# Designing a minibinder for a Boletales exoribonuclease domain

The target was an exoribonuclease phosphorolytic domain-containing protein from Boletales.

Target sequence: MAHGSLRPIKISFDSLAGVDGSARFSFGDTCTALASVSGPIAARPASEHPARATVEVHVRPLSSVPGTAEKLLGSAFKGIIESACLLGQHPRTLIQVVVQALSQPSSALVAAKINACSLALVNAGSIPMRGVVCAVVVGLRTDGNKTEFILDPEDETRLDGTFCFALLFGIISGSFQGKIPPSEVVWMNSRTYKGTSISLDTHKFKLATELARTGATEVWLRMRESLGGFPSTADGEEEMEV

Starting binder: SDFERRFEHLQQFFKPFLKIFKDLDAEKTMELFKEIFGDSPLFKSDDDDDDEEVEEFFERLEKIAKEYIEENQ

All structures and outcomes here were computed rather than measured.

## His9Phe + Gln12Ala

In the binder's first helix, His9 lay against target Gly79, Ile80 and Trp187 and hydrogen-bonded to the Val186 backbone. Gln12 hydrogen-bonded to target Ser75 and Ala76.

According to the prediction, the pair made the binder better at holding the target, and this design became the parent, the best so far. Both residues gave up their hydrogen bonds, but Phe9 added target Ala76 to its packing, and binder Leu42 reached Ser83. This largely nonpolar patch may prefer a hydrophobic ring, though neither change was tested alone.

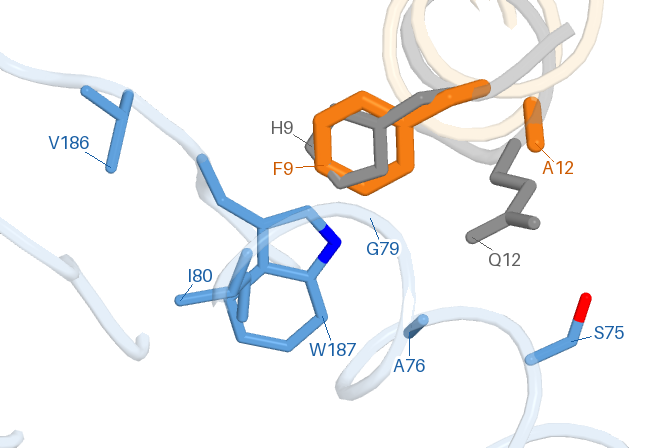
His9Phe + Gln12Ala near target Ala76, Ile80 and Trp187, with old side chains gray, new ones orange and target residues blue. In every panel, a dashed line is a polar contact in that particular model; only those that persist from model to model count as bonds in the text.

## Lys22Glu

Lys22, in the loop after the binder's first helix, rested on target Ser199.

The change greatly reduced predicted binding relative to the parent. Glu22 gained a hydrogen bond to Ser199, while binder Phe37 lost target Met188. The contacts do not readily explain so large a drop, though the charge reversal may be unfavorable.

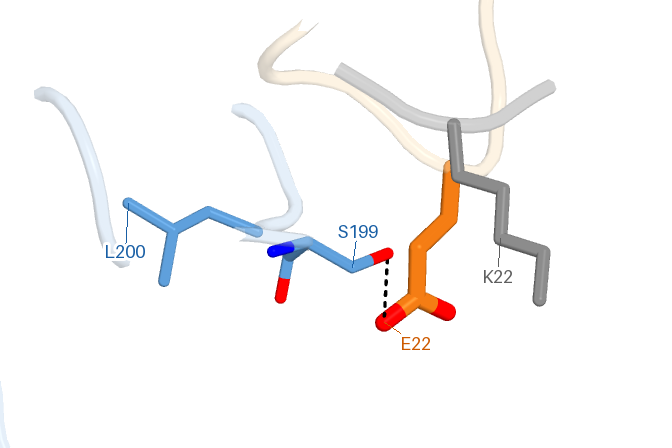
Lys22Glu beside target Ser199 and Leu200.

## Phe37Val

Phe37, in the binder's second helix, packed against target Val185 and Met188.

Phe37Val was expected to give a much looser binder than the parent. Val37 only grazed target Glu184 and Val185, and was probably too short to cover this hydrophobic strand.

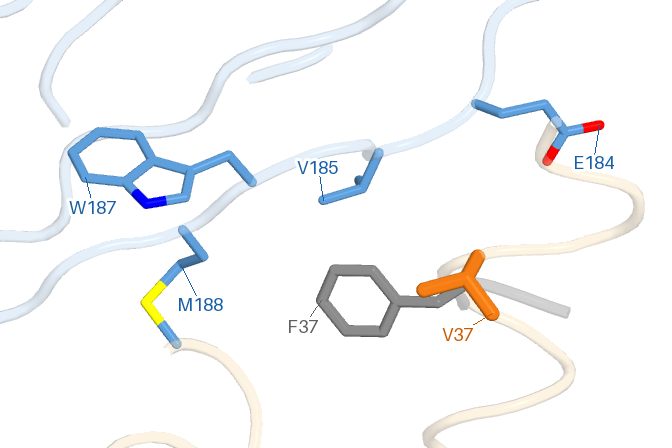
Phe37Val near target Val185 and Met188.

## Phe9His + Ile20Leu

Phe9 covered target Ala76, Gly79, Ile80 and Trp187. Ile20, ending the binder's first helix, touched target Phe163, Met188, Ile198, Leu200 and Phe205.

In sum, the pair was a predicted setback. His9 regained its hydrogen bond but lost Ala76 and Ile80. Leu20 kept a backbone bond to Leu200 but packed only against Phe163 and Phe205. Thinner packing at either site could be responsible.

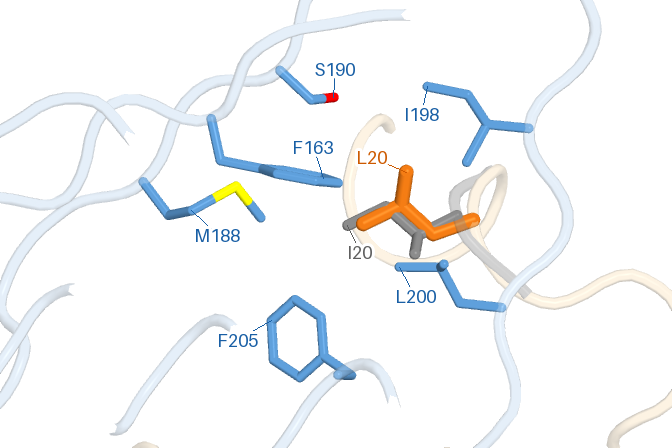
Ile20Leu among target Phe163, Met188, Ile198 and Phe205.

## Phe13Gln + Leu32Phe

Phe13, in the binder's first helix, leaned on target Trp187. Leu32, in the second, met Thr202, Phe205 and Lys206 on a target helix.

This design was modelled to stick less well than the parent. Gln13 kept Trp187 and hydrogen-bonded to the Met188 backbone, and Phe32 kept the same partners. Binder Ile20, however, lost Met188 and Phe205. Either the lost ring at 13 or the added bulk at 32 may have disturbed the fit.

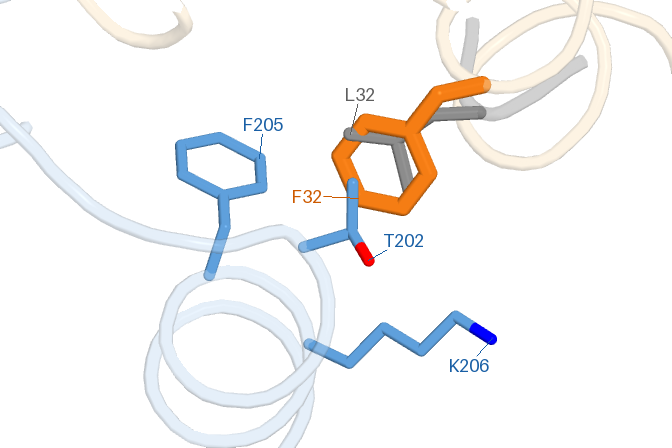
Leu32Phe against target Thr202, Phe205 and Lys206.

## Ser40His + Asp46Tyr

In the loop after the binder's second helix, Ser40 skimmed target residues 184 to 186, and Asp46 formed a salt bridge with target Arg130.

The prediction had this design holding the target less well than the parent. His40 packed against Val186 and hydrogen-bonded to its backbone, while Tyr46 lay against target Arg52 and Leu87. These gains perhaps failed to repay the lost salt bridge.

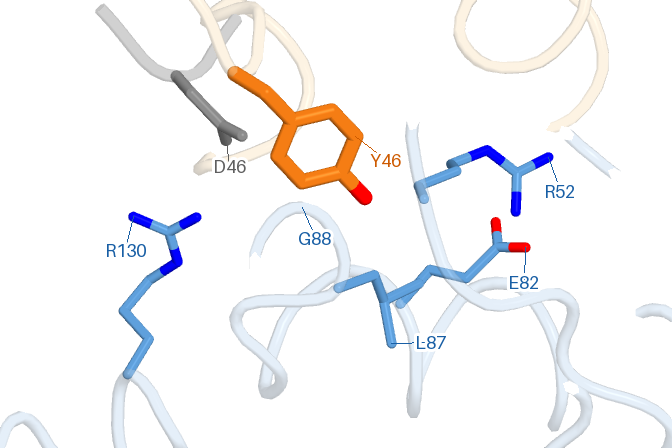
Asp46Tyr near target Arg52, Leu87 and Arg130.

## Phe21Ala + Asp39Tyr

Both sat in binder loops. Phe21 contacted target Leu200, Asp201 and Phe205, and Asp39 lay against the like-charged target Glu184.

Together the changes sharply reduced computed binding. No reliable placement of the binder emerged, so new contacts could not be read. Stripping away hydrophobic surface at 21 is a plausible cause, but so is crowding at 39.

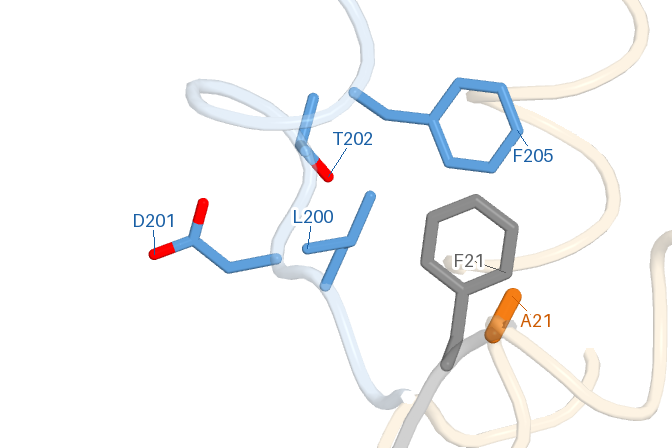
Phe21Ala near target Leu200, Asp201 and Phe205.

## Arg5Glu + Phe9Tyr

Arg5, early in the binder's first helix, touched target Arg52 despite their shared charge. Phe9 occupied the patch around target Ile80 and Trp187.

The pair likely made a far looser binder than the parent. Glu5 formed a salt bridge with Arg52, but Tyr9, like histidine earlier, hydrogen-bonded to the Val186 backbone and lost Ala76 and Ile80. A polar group may draw the ring away from that patch, although Glu5 cannot be cleared of blame.

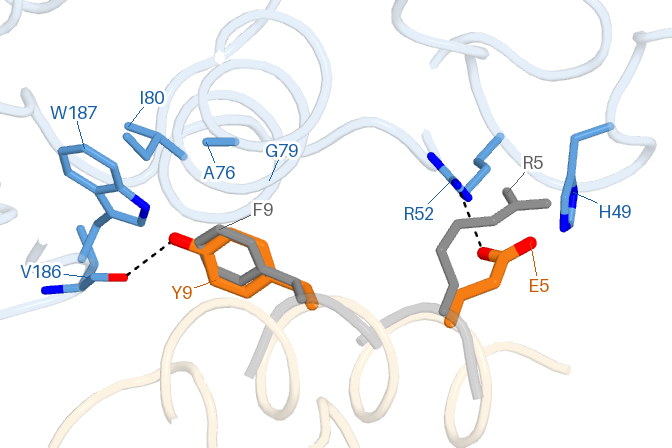
Arg5Glu + Phe9Tyr near target Arg52, Ile80, Val186 and Trp187.

## Phe21Leu

The parent's Phe21 still rested on target Leu200, Asp201 and Phe205.

The predicted verdict was an improvement, and this design became the parent. Leu21 made only light contact with Leu200 and Phe205, and binder Ile20 lost some packing, but binder Lys22 gained a backbone hydrogen bond with Leu200. A smaller hydrophobic side chain may have let the two backbones settle together.

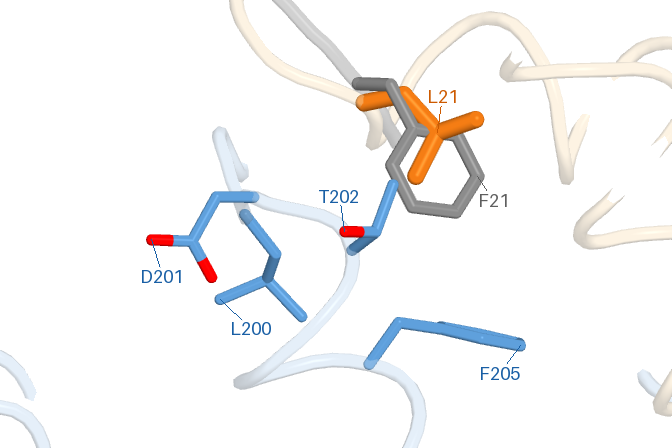
Phe21Leu beside target Leu200 and Phe205.

## Ile20Asn

Binder Ile20 now nestled among target Phe163, Ile198 and Phe205, its backbone hydrogen-bonded to Leu200.

The binder bearing Ile20Asn was predicted to stick far worse than the parent, and its position on the target was uncertain. An amide is probably costly to bury among these hydrophobic residues, because it must give up water.

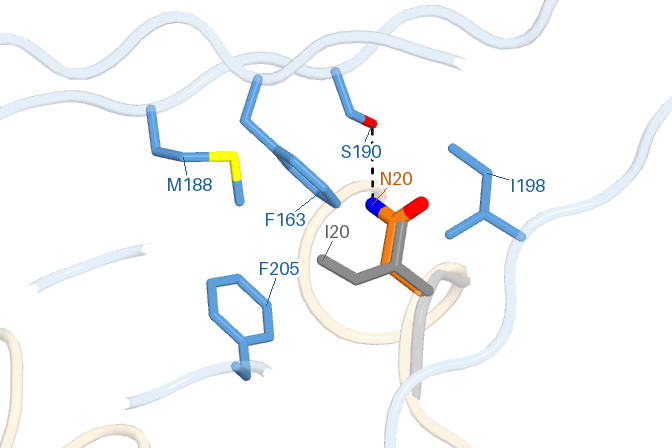
Ile20Asn among target Phe163, Ile198 and Phe205.

## Ile20Val + Asp39Gly

Binder Ile20 occupied the same hydrophobic pocket, while Asp39 brushed target Glu184.

According to the prediction, the pair improved the binder's hold, and it was carried forward. Val20 kept isoleucine's contacts, and Gly39 stayed at the edge of Glu184. Binder Pro16 gained a backbone hydrogen bond to target Ser190, and Ser40 packed against Val186. A snugger fit at 20, or less repulsion and more flexibility at 39, could explain the gain.

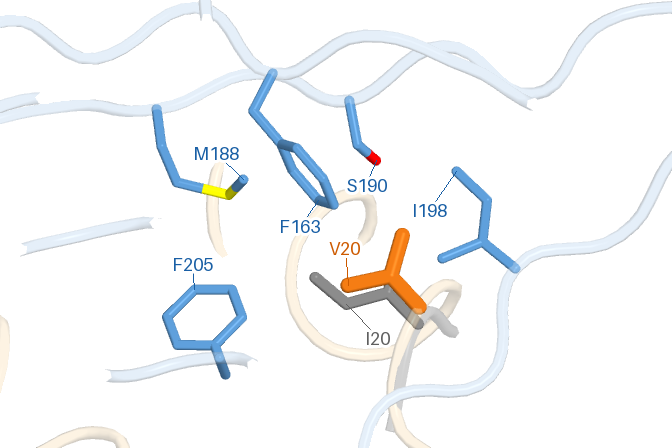
Ile20Val near target Phe163, Ser190, Ile198 and Phe205.

## Phe13Asn + Val20Asn

Binder Phe13 covered target Trp187 and Met188, and Val20 sat against Phe163, Ile198 and Phe205.

Predicted binding fell far below the parent's. Asn13 hydrogen-bonded to the backbone of Val186 and Met188 but no longer packed against Met188. Asn20 bonded to target Ser190 and lost Phe205. The new hydrogen bonds were apparently a poor trade for hydrophobic packing, and asparagine at 20 alone had already fared badly.

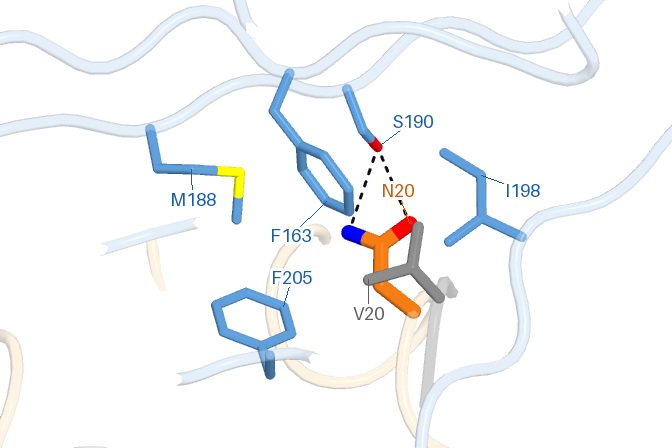
Val20Asn near target Phe163, Ser190 and Ile198.

## Pro16Glu + Ile36Glu

Pro16, in the binder's first helix, touched target Asn189 and bonded to Ser190. Ile36, in the second, packed against target Val185, Phe205 and Thr209.

These changes likely loosened binding relative to the parent. Glu16 made only faint contact, and Glu36 kept just Phe205 while approaching target Glu210. Lost packing and repulsion between the acids may both have contributed.

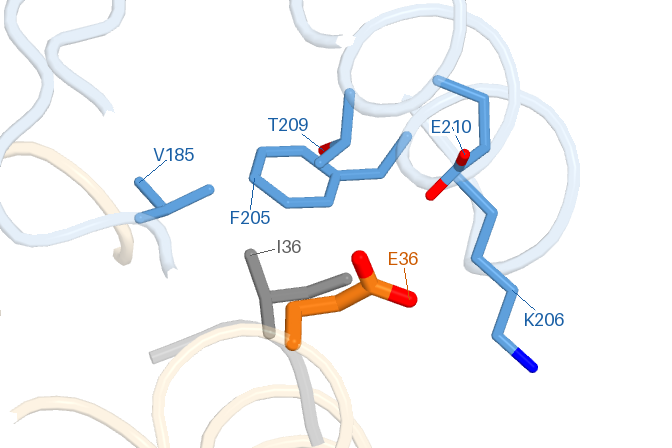
Ile36Glu near target Val185, Phe205, Thr209 and Glu210.

## Asp2Gln + Lys19Tyr

In the binder's first helix, Asp2 formed a salt bridge with target Arg52, and Lys19 grazed target Ile198.

The computed result was about neutral, and the parent was kept. Gln2 touched Arg52 and hydrogen-bonded to target His49, perhaps offsetting the lost bridge. Tyr19 remained peripheral.

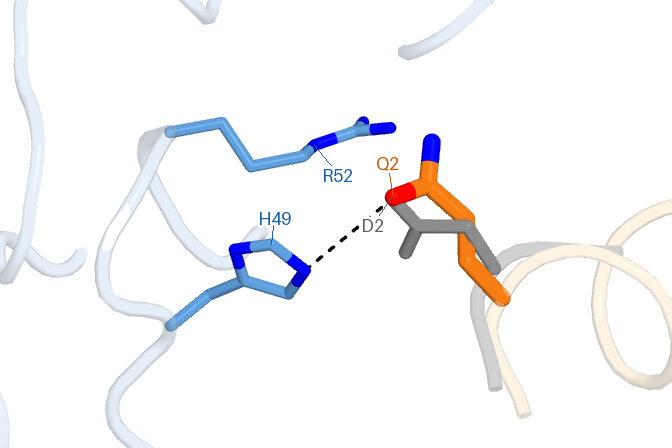
Asp2Gln beside target His49 and Arg52.

## Lys28Glu + Lys34Val

Neither lysine, both in the binder's second helix, had a lasting contact with the target.

This design was expected to stick about as well as the parent, which was retained. The new residues also stayed clear of the target, probably explaining the indifference, although binder Glu35 lost its packing against target Lys206.

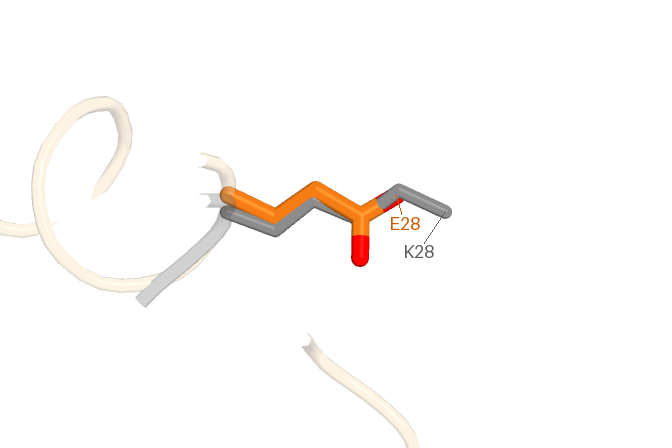
Lys28Glu, with no target residue near enough to draw.

## Val54Lys

Val54, in the binder's third helix, lay away from the target.

According to the prediction, the change left the binder's hold essentially unaltered, and it was not adopted. Lys54 likewise found no stable partner on the target.

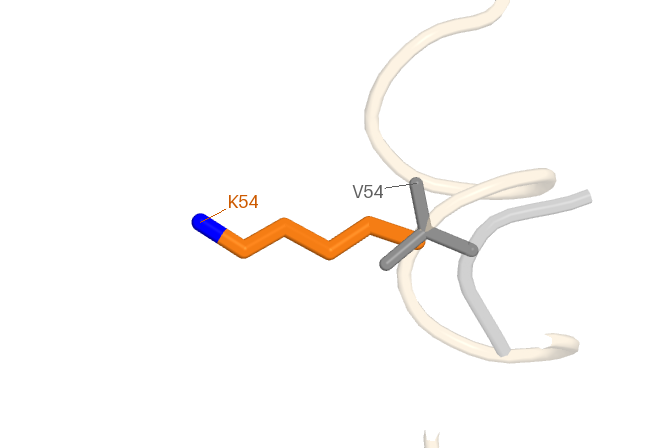
Val54Lys, with no target residue within drawing range.

## What this target wants from a binder

The best design carried His9Phe + Gln12Ala + Ile20Val + Phe21Leu + Asp39Gly. It was predicted to bind far better than the starting binder, with a confidently modelled interface.

Final binder: SDFERRFEFLQAFFKPFLKVLKDLDAEKTMELFKEIFGGSPLFKSDDDDDDEEVEEFFERLEKIAKEYIEENQ

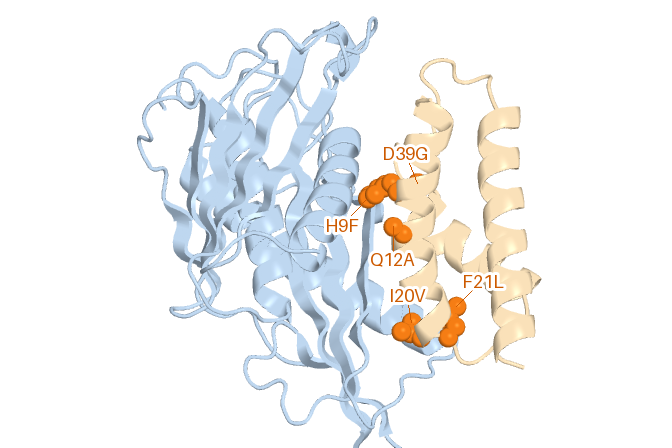
The final complex, with the target pale blue, the binder pale orange and side chains that differ from the start as orange spheres.

The predictions favor hydrophobic side chains of the right size. On the binder, that means phenylalanine at 9 against target Ala76, Ile80 and Trp187, at 13 against Trp187 and Met188, and at 37 against Val185 and Met188. Around target Phe205 they favor aliphatic residues: valine or isoleucine at 20, leucine at 21 and 32, and isoleucine at 36. Backbone hydrogen bonds from binder 20 and 22 to target Leu200, and from Pro16 to Ser190, accompany this packing, and glycine at 39 avoids a like charge beside target Glu184. Several of these preferences rest on paired changes and remain tentative.

The clearest things to avoid are asparagine at 20, glutamate at 22 and a side chain as short as valine at 37. Designs with polar residues at 9, 13 or 36 also had weaker predicted binding, even when they gained hydrogen bonds, whereas positions 2, 19, 28, 34 and 54 tolerated the changes tried.